Mutating a Minibinder Against a Nocardia DUF4189 Protein

The starting design was a 63-residue minibinder that lay with its third strand against strands of the target, a DUF4189 domain-containing protein from Nocardia. None of these binders was made or assayed; all structures and binding effects are predictions.

Target: MKKLTTTVLRVTLTAAIAGTLLGVSAGPAAADQDKWGAIAYSPSTGATGGARNYSTKARAERVAVDTCDKSDCRVMLNFVNKCGAVARASDNSWSWGRGPTRADATANAIGAATGRNPQIKQSVCTD

Starting design: MKYRKLYIEKYYGVWELILITDEDDEDGELIIFATESFEKAYKQYLKYKPLTVEEMREKFLFR

This is the structural model for those sequences.
Amino acid sequence: MKKLTTTVLRVTLTAAIAGTLLGVSAGPAAADQDKWGAIAYSPSTGATGGARNYSTKARAERVAVDTCDKSDCRVMLNFVNKCGAVARASDNSWSWGRGPTRADATANAIGAATGRNPQIKQSVCTD
Amino acid sequence: MKYRKLYIEKYYGVWELILITDEDDEDGELIIFATESFEKAYKQYLKYKPLTVEEMREKFLFR
Repeated sequence: MKKLTTTVLRVTLTAAIAGTLLGVSAGPAAADQDKWGAIAYSPSTGATGGARNYSTKARAERVAVDTCDKSDCRVMLNFVNKCGAVARASDNSWSWGRGPTRADATANAIGAATGRNPQIKQSVCTD
Repeated sequence: MKYRKLYIEKYYGVWELILITDEDDEDGELIIFATESFEKAYKQYLKYKPLTVEEMREKFLFR
């Protein structure tokens, strides 16, 4: 029986040595990982918060809510390896868009609006 | 195999149109639209309720 499963999450605090160097893995696909973003909003205040370049959706969403920094902040959208945007119209309605570029994401957010004069409140792109 | 649910929820003075899916990608739980008007939220609900996954993707939610 092997018992190697446990040491995965070792937080080595000793001197930050390079002792745990890249001997761990060299997978060719390890250089290309998903980069997550998210945008949160506060309906009561109109505040927004964005997050980009996180390795997981959950982290991006948590950071977006934290950045929004209001008691009613919640995630409106998440996205991976692309851009996201949120818009608010003059009737206080919200819409969002995603796209491969900021221009695409913002155009999609505005195009999804049902109110007049939609304005981009936040846009975020991953690298 | 995809699970999808679309519903309206009131949250801090707005009506949110929420899409829930069982996909682990970019979607899962998204606020498609939020508005202070129930009538507008309901119109959006009726607009999206009959759409297939492919039709919604073409409209930007899954792009």

Binder Ile31 and Ala34 formed backbone hydrogen bonds with target Met76 and Trp94, respectively. Alongside them, binder Tyr11 rested on target Pro43, Asp72 and Arg74, and binder Glu16 reached target Tyr41 and Arg74. Binder Leu30, Phe60 and Leu61 gathered around target Trp96. Every mutation was made in the binder, on the running best.

The first mutant combined Tyr12 to Phe, Gly28 to Ile and Leu61 to Gly, and was predicted to bind better. Phe12 kept the contact with target Asp72, while Ile28 reached target Asn78, where glycine had made no lasting contact. Gly61 left target Trp96 but hydrogen-bonded through its backbone to target Arg98. Binder Glu23 gained salt bridges to target Lys82 and Arg98, and binder Glu26 to target Lys57, although binder Asp27 lost its bridge to Arg98. No single mutation could be credited, and all three entered the running best.

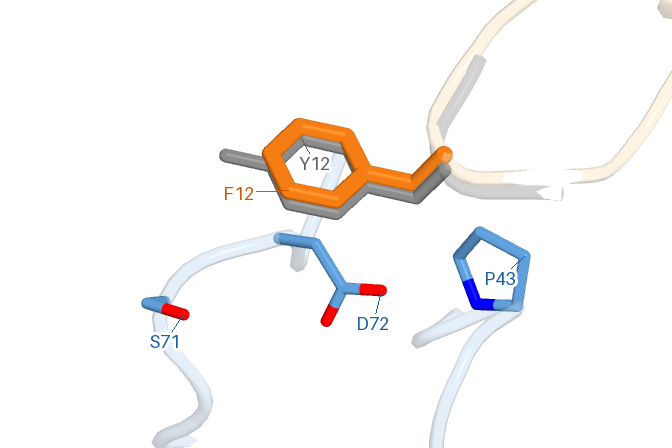
Tyr12 to Phe, with the old side chain in gray, the new one in orange and target Pro43, Ser71 and Asp72 in blue. These views use one predicted model apiece and draw its polar contacts as dashes; the text counts only contacts that most of the models share.

Phe12 to Lys was predicted to be neutral and was not kept. Lysine lay against target Asp72 as the ring had, without forming a salt bridge, which suggested that positive charge offered little here.

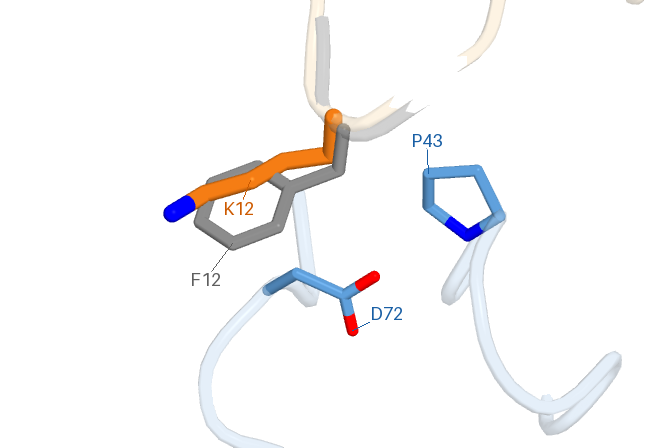
Phe12 to Lys beside target Pro43 and Asp72.

Combining Phe12 to Lys with Ile31 to Val and Phe62 to Leu left the modelled interaction about the same, and the running best stood. Lys12 again touched target Asp72. Valine lost the packing on target Arg74 but kept the backbone bonds to target Met76 and Trp96, while Leu62 only grazed target Arg98, on which phenylalanine had rested. Valine, β-branched like isoleucine, probably preserved the strand pairing.

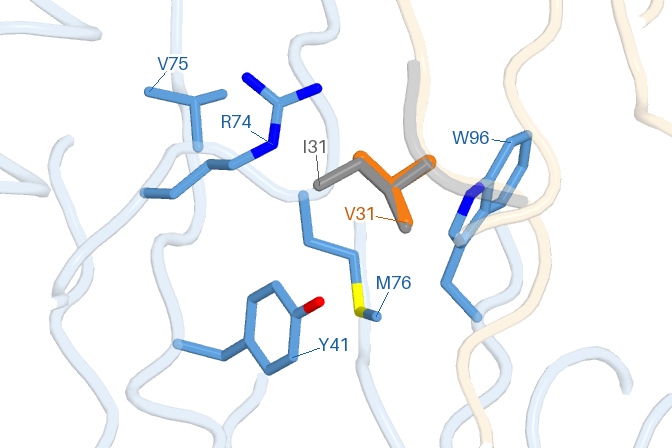
Ile31 to Val among target Tyr41, Arg74, Val75, Met76 and Trp96.

With Ala34 to Ile, the design was expected to be a far weaker binder. Alanine had fitted against target Tyr41 and Trp94 while bonding to the Trp94 backbone, whereas the mutant could not be placed reliably. A branched side chain may have been too bulky to let the backbones meet. Alanine stayed.

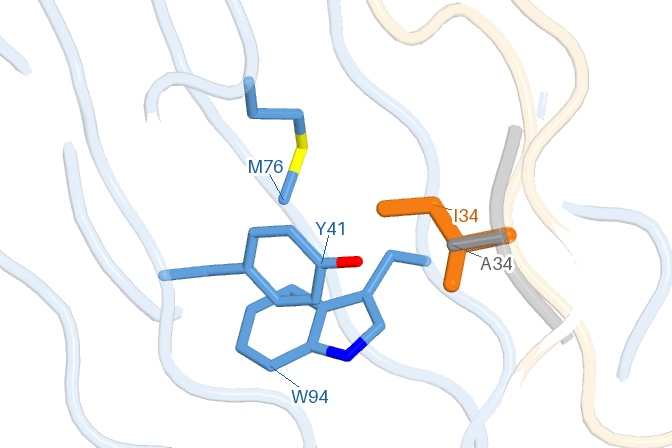
Ala34 to Ile with target Tyr41, Met76 and Trp94.

A mutant carrying Tyr11 to Leu, Glu23 to Asn and Ile28 to Phe was predicted to bind much worse and was discarded. Its position on the target was uncertain. Leucine lacked the hydroxyl for tyrosine's bond to the target Asp72 backbone, asparagine lacked the charge that had paired with target Lys82 and Arg98, and phenylalanine enlarged the residue beside target Asn78. Any of these could have contributed.

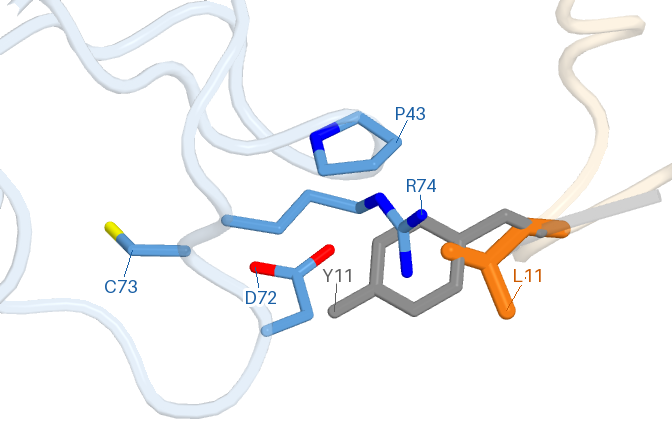
Tyr11 to Leu with target Pro43, Asp72, Cys73 and Arg74.

Together, Ala34 to Ser, Gln44 to Arg and Phe60 to Met were predicted to be strongly deleterious and were not retained. Ser34 kept alanine's contacts and added a hydrogen bond to target Tyr41. Arg44 bonded to the backbone of target Ala112, where glutamine had only brushed target Thr114, and Met60 stayed on target Trp96. Elsewhere, binder Glu23 parted from target Lys82, and binder Ile28 from target Asn78. Burying a polar hydroxyl or losing an aromatic ring may have outweighed the new bonds, but the contacts did not settle the cause.

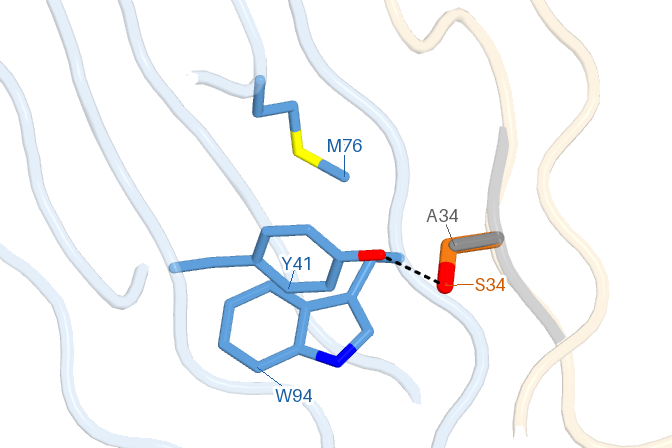
Ala34 to Ser beside target Tyr41, Met76 and Trp94.

When Asp24 to Tyr, Glu26 to Gln and Ala34 to Met were combined, the modelled interaction got much weaker. Tyr24 replaced a like-charge approach to target Asp34 with packing on that residue and target Val80. Gln26 stayed against target Trp36 but lost the salt bridge to target Lys57. Met34 retained alanine's contacts, yet its binder neighbour Thr35 came away from target Ser93, perhaps a sign of crowding. The effects could not be separated, and none of the mutations was kept.

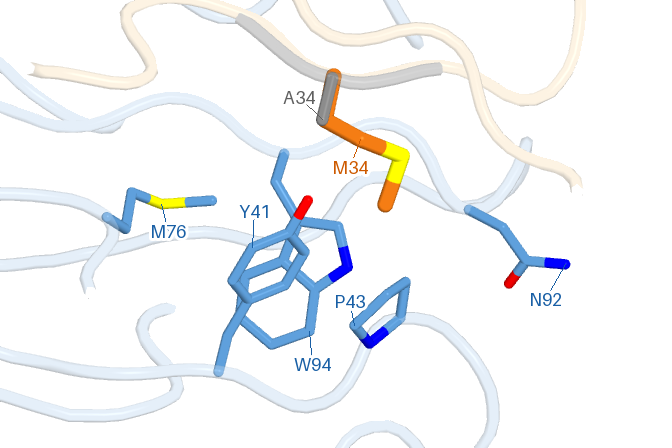
Ala34 to Met among target Tyr41, Pro43, Met76, Asn92 and Trp94.

The Glu16 to Asp mutant was predicted to bind far more weakly and was set aside. Glutamate had hydrogen-bonded to target Tyr41 and formed a salt bridge with target Arg74; with aspartate, no dependable binding arrangement emerged. Since the charge was unchanged and the side chain only one methylene shorter, reach was probably what mattered.

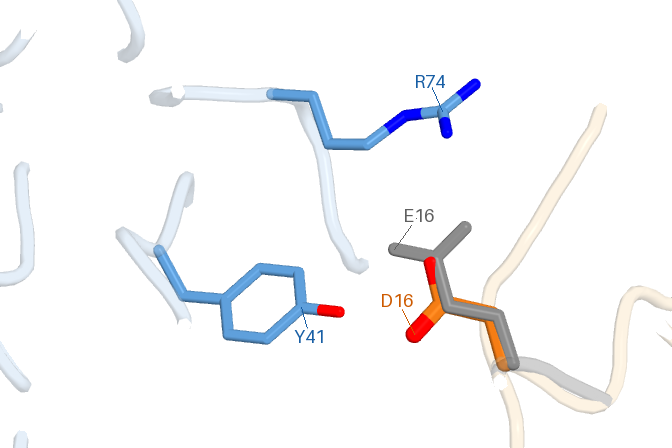
Glu16 to Asp, laid onto the earlier design's pose, with target Tyr41 and Arg74.

Tyr11 to Phe, Thr35 to Ser and Pro50 to Ala gave a mutant predicted to bind worse, so the running best remained. Phe11 still lay on target Pro43, Asp72 and Arg74 but lost the hydrogen bond to the Asp72 backbone. Ser35 kept the contact with target Ser93, and position 50 had no steady partner before or after. The missing bond was a plausible cause, though this mutant did not isolate it.

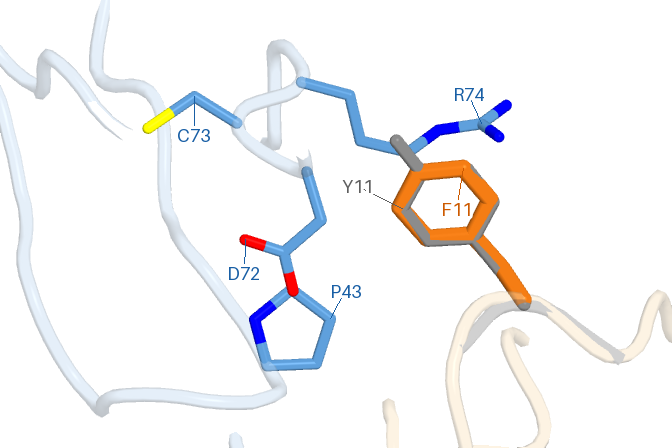
Tyr11 to Phe with target Pro43, Asp72, Cys73 and Arg74.

The charge reversal Glu36 to Lys was predicted to be deleterious and was dropped. Glutamate had leaned on and hydrogen-bonded to target Asn92, whereas lysine found no lasting partner, possibly because its side chain cannot accept a hydrogen bond. Binder Ile28 also lost touch with target Asn78.

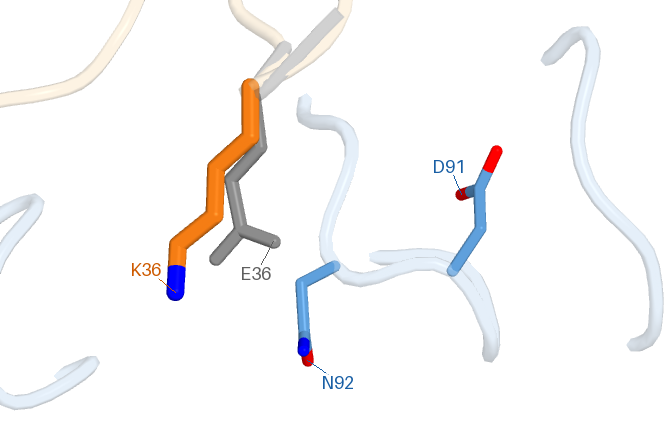
Glu36 to Lys near target Asp91 and Asn92.

A mutant with Glu16 to Asp, Asp27 to Gly and Phe60 to Tyr was expected to be a much weaker binder and was not adopted. Glu16 had engaged target Tyr41 and Arg74, the Asp27 backbone target Lys57, and Phe60 target Trp96, but the new complex was too uncertain to interpret. Given its effect alone, the shortening at position 16 could have sufficed.

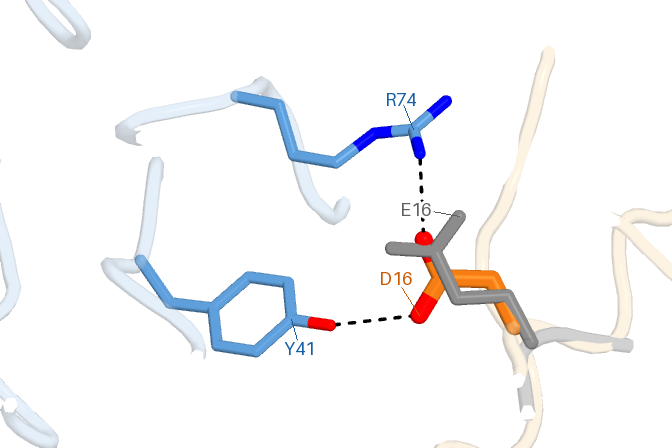
Glu16 to Asp with target Tyr41 and Arg74.

With Gly61 to Gln, the modelled interaction got stronger. Glycine had offered a backbone bond to target Arg98; glutamine packed against that arginine and bonded through its backbone to target Lys82. Binder Arg63 gained a salt bridge to target Asp34 and contact with target Val80. This closer seating of the tail apparently outweighed the contacts lost by binder Glu23, Asp27 and Ile28 with target Lys82, Lys57 and Asn78, respectively. Gln61 joined the running best.

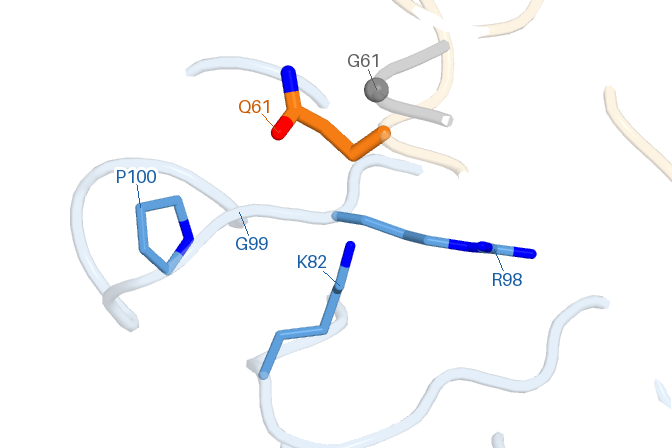
Gly61 to Gln among target Lys82, Arg98, Gly99 and Pro100.

Tyr11 to Phe, now made alone, was predicted to be deleterious. The ring kept its place on target Pro43, Asp72 and Arg74, but the bond to the Asp72 backbone disappeared. Because the two side chains differ only by a hydroxyl, the comparison pointed to that group, and tyrosine was retained.

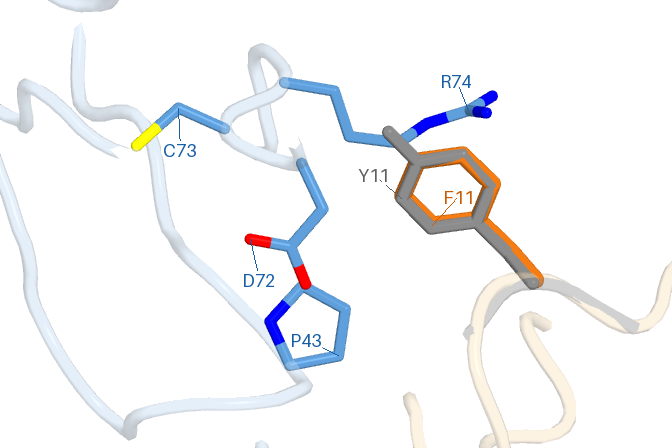
Tyr11 to Phe beside target Pro43, Asp72, Cys73 and Arg74.

Changing Phe60 to Trp gave a design predicted to bind much more weakly, and it was not kept. Tryptophan stayed on target Trp96 and added a backbone bond to target Asn108. However, binder Gln61 lost its bond to target Lys82, and binder Arg63 its salt bridge to target Asp34. The larger ring may have unseated the tail.

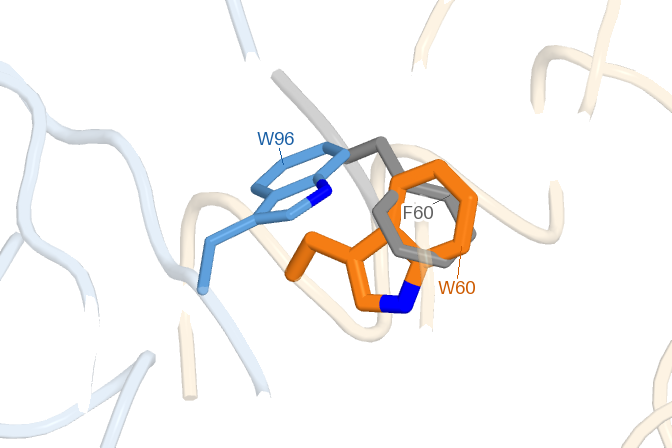
Phe60 to Trp with target Trp96.

On mutation of Ala34 to Tyr, the modelled interaction got far weaker, so alanine remained. The close fit against target Tyr41 and Trp94 gave way to a complex with no trustworthy geometry. As with isoleucine, the likely explanation was lack of room.

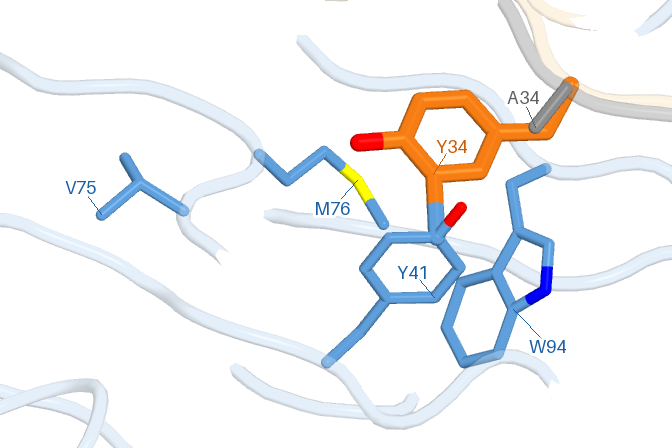
Ala34 to Tyr among target Tyr41, Val75, Met76 and Trp94.

The Phe62 to Trp mutant was expected to be a weaker binder and was left behind. Phenylalanine had rested on target Arg98, whereas tryptophan merely skimmed it and target Lys82. Binder Leu30 gained contact with Arg98, and at target Lys57 binder Asp27 gained a bond while binder Ile28 lost its packing. Leucine had also loosened the Arg98 contact in a neutral mutant, so that loss alone did not explain the result.

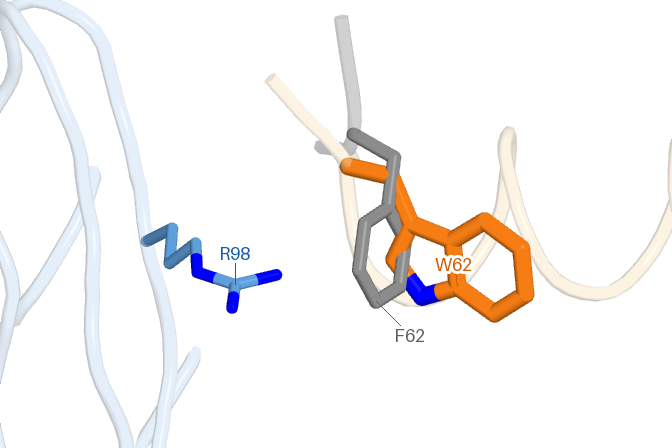
Phe62 to Trp beside target Arg98.

With Thr35 to Ser alone, the design was predicted to bind more tightly and became the running best. Removing the methyl group reduced the packing on target Ser93 to a light touch, so the contacts did not account for the gain. In the earlier triple mutant, any benefit had probably been masked by Tyr11 to Phe.

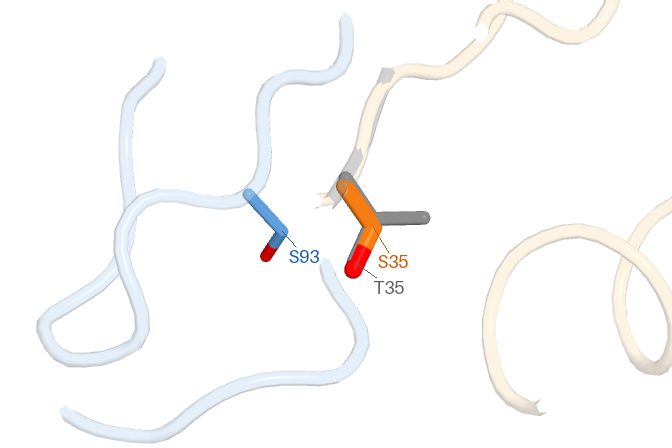
Thr35 to Ser beside target Ser93.

Tyr11 to Trp produced a mutant predicted to bind worse, and tyrosine stayed. Tryptophan preserved both the packing on target Pro43, Asp72 and Arg74 and the bond to the Asp72 backbone. The contacts therefore gave no explanation, although ring shape or bond geometry may have mattered.

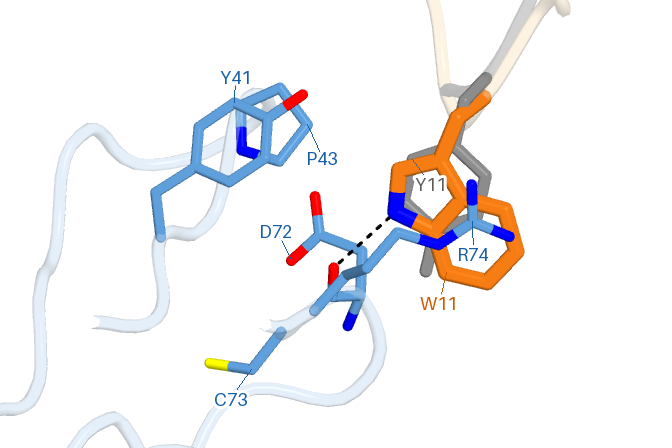
Tyr11 to Trp among target Tyr41, Pro43, Asp72, Cys73 and Arg74.

The best design overall differed from the start by Tyr12 to Phe, Gly28 to Ile, Thr35 to Ser and Leu61 to Gln. It was predicted to bind far better than the starting design, with a confidently modelled interface.

Final design: MKYRKLYIEKYFGVWELILITDEDDEDIELIIFASESFEKAYKQYLKYKPLTVEEMREKFQFR

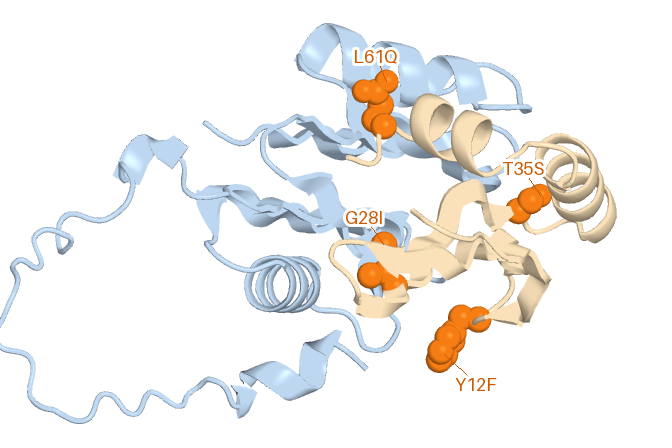
The final complex, with the target in pale blue, the binder in pale orange and the side chains that differ from the start as orange spheres.

Against this target, the predictions favor a binder strand that pairs with target Met76 and Trp94, with a β-branched hydrophobic residue at binder position 31 and alanine at 34. They favor tyrosine at 11, to pack and bond to the target Asp72 backbone, glutamate at 16, to reach target Tyr41 and Arg74, and glutamate at 36, facing target Asn92. Binder Leu30 and Phe60 cover target Trp96, glutamine at 61 lies against target Arg98, and serine is preferred to threonine at 35, while position 12 accepts phenylalanine or lysine. The predictions weigh most heavily against bulk at 34, a shorter acid at 16 and tryptophan at 60, and also disfavor lysine at 36, tryptophan at 62, and phenylalanine or tryptophan at 11.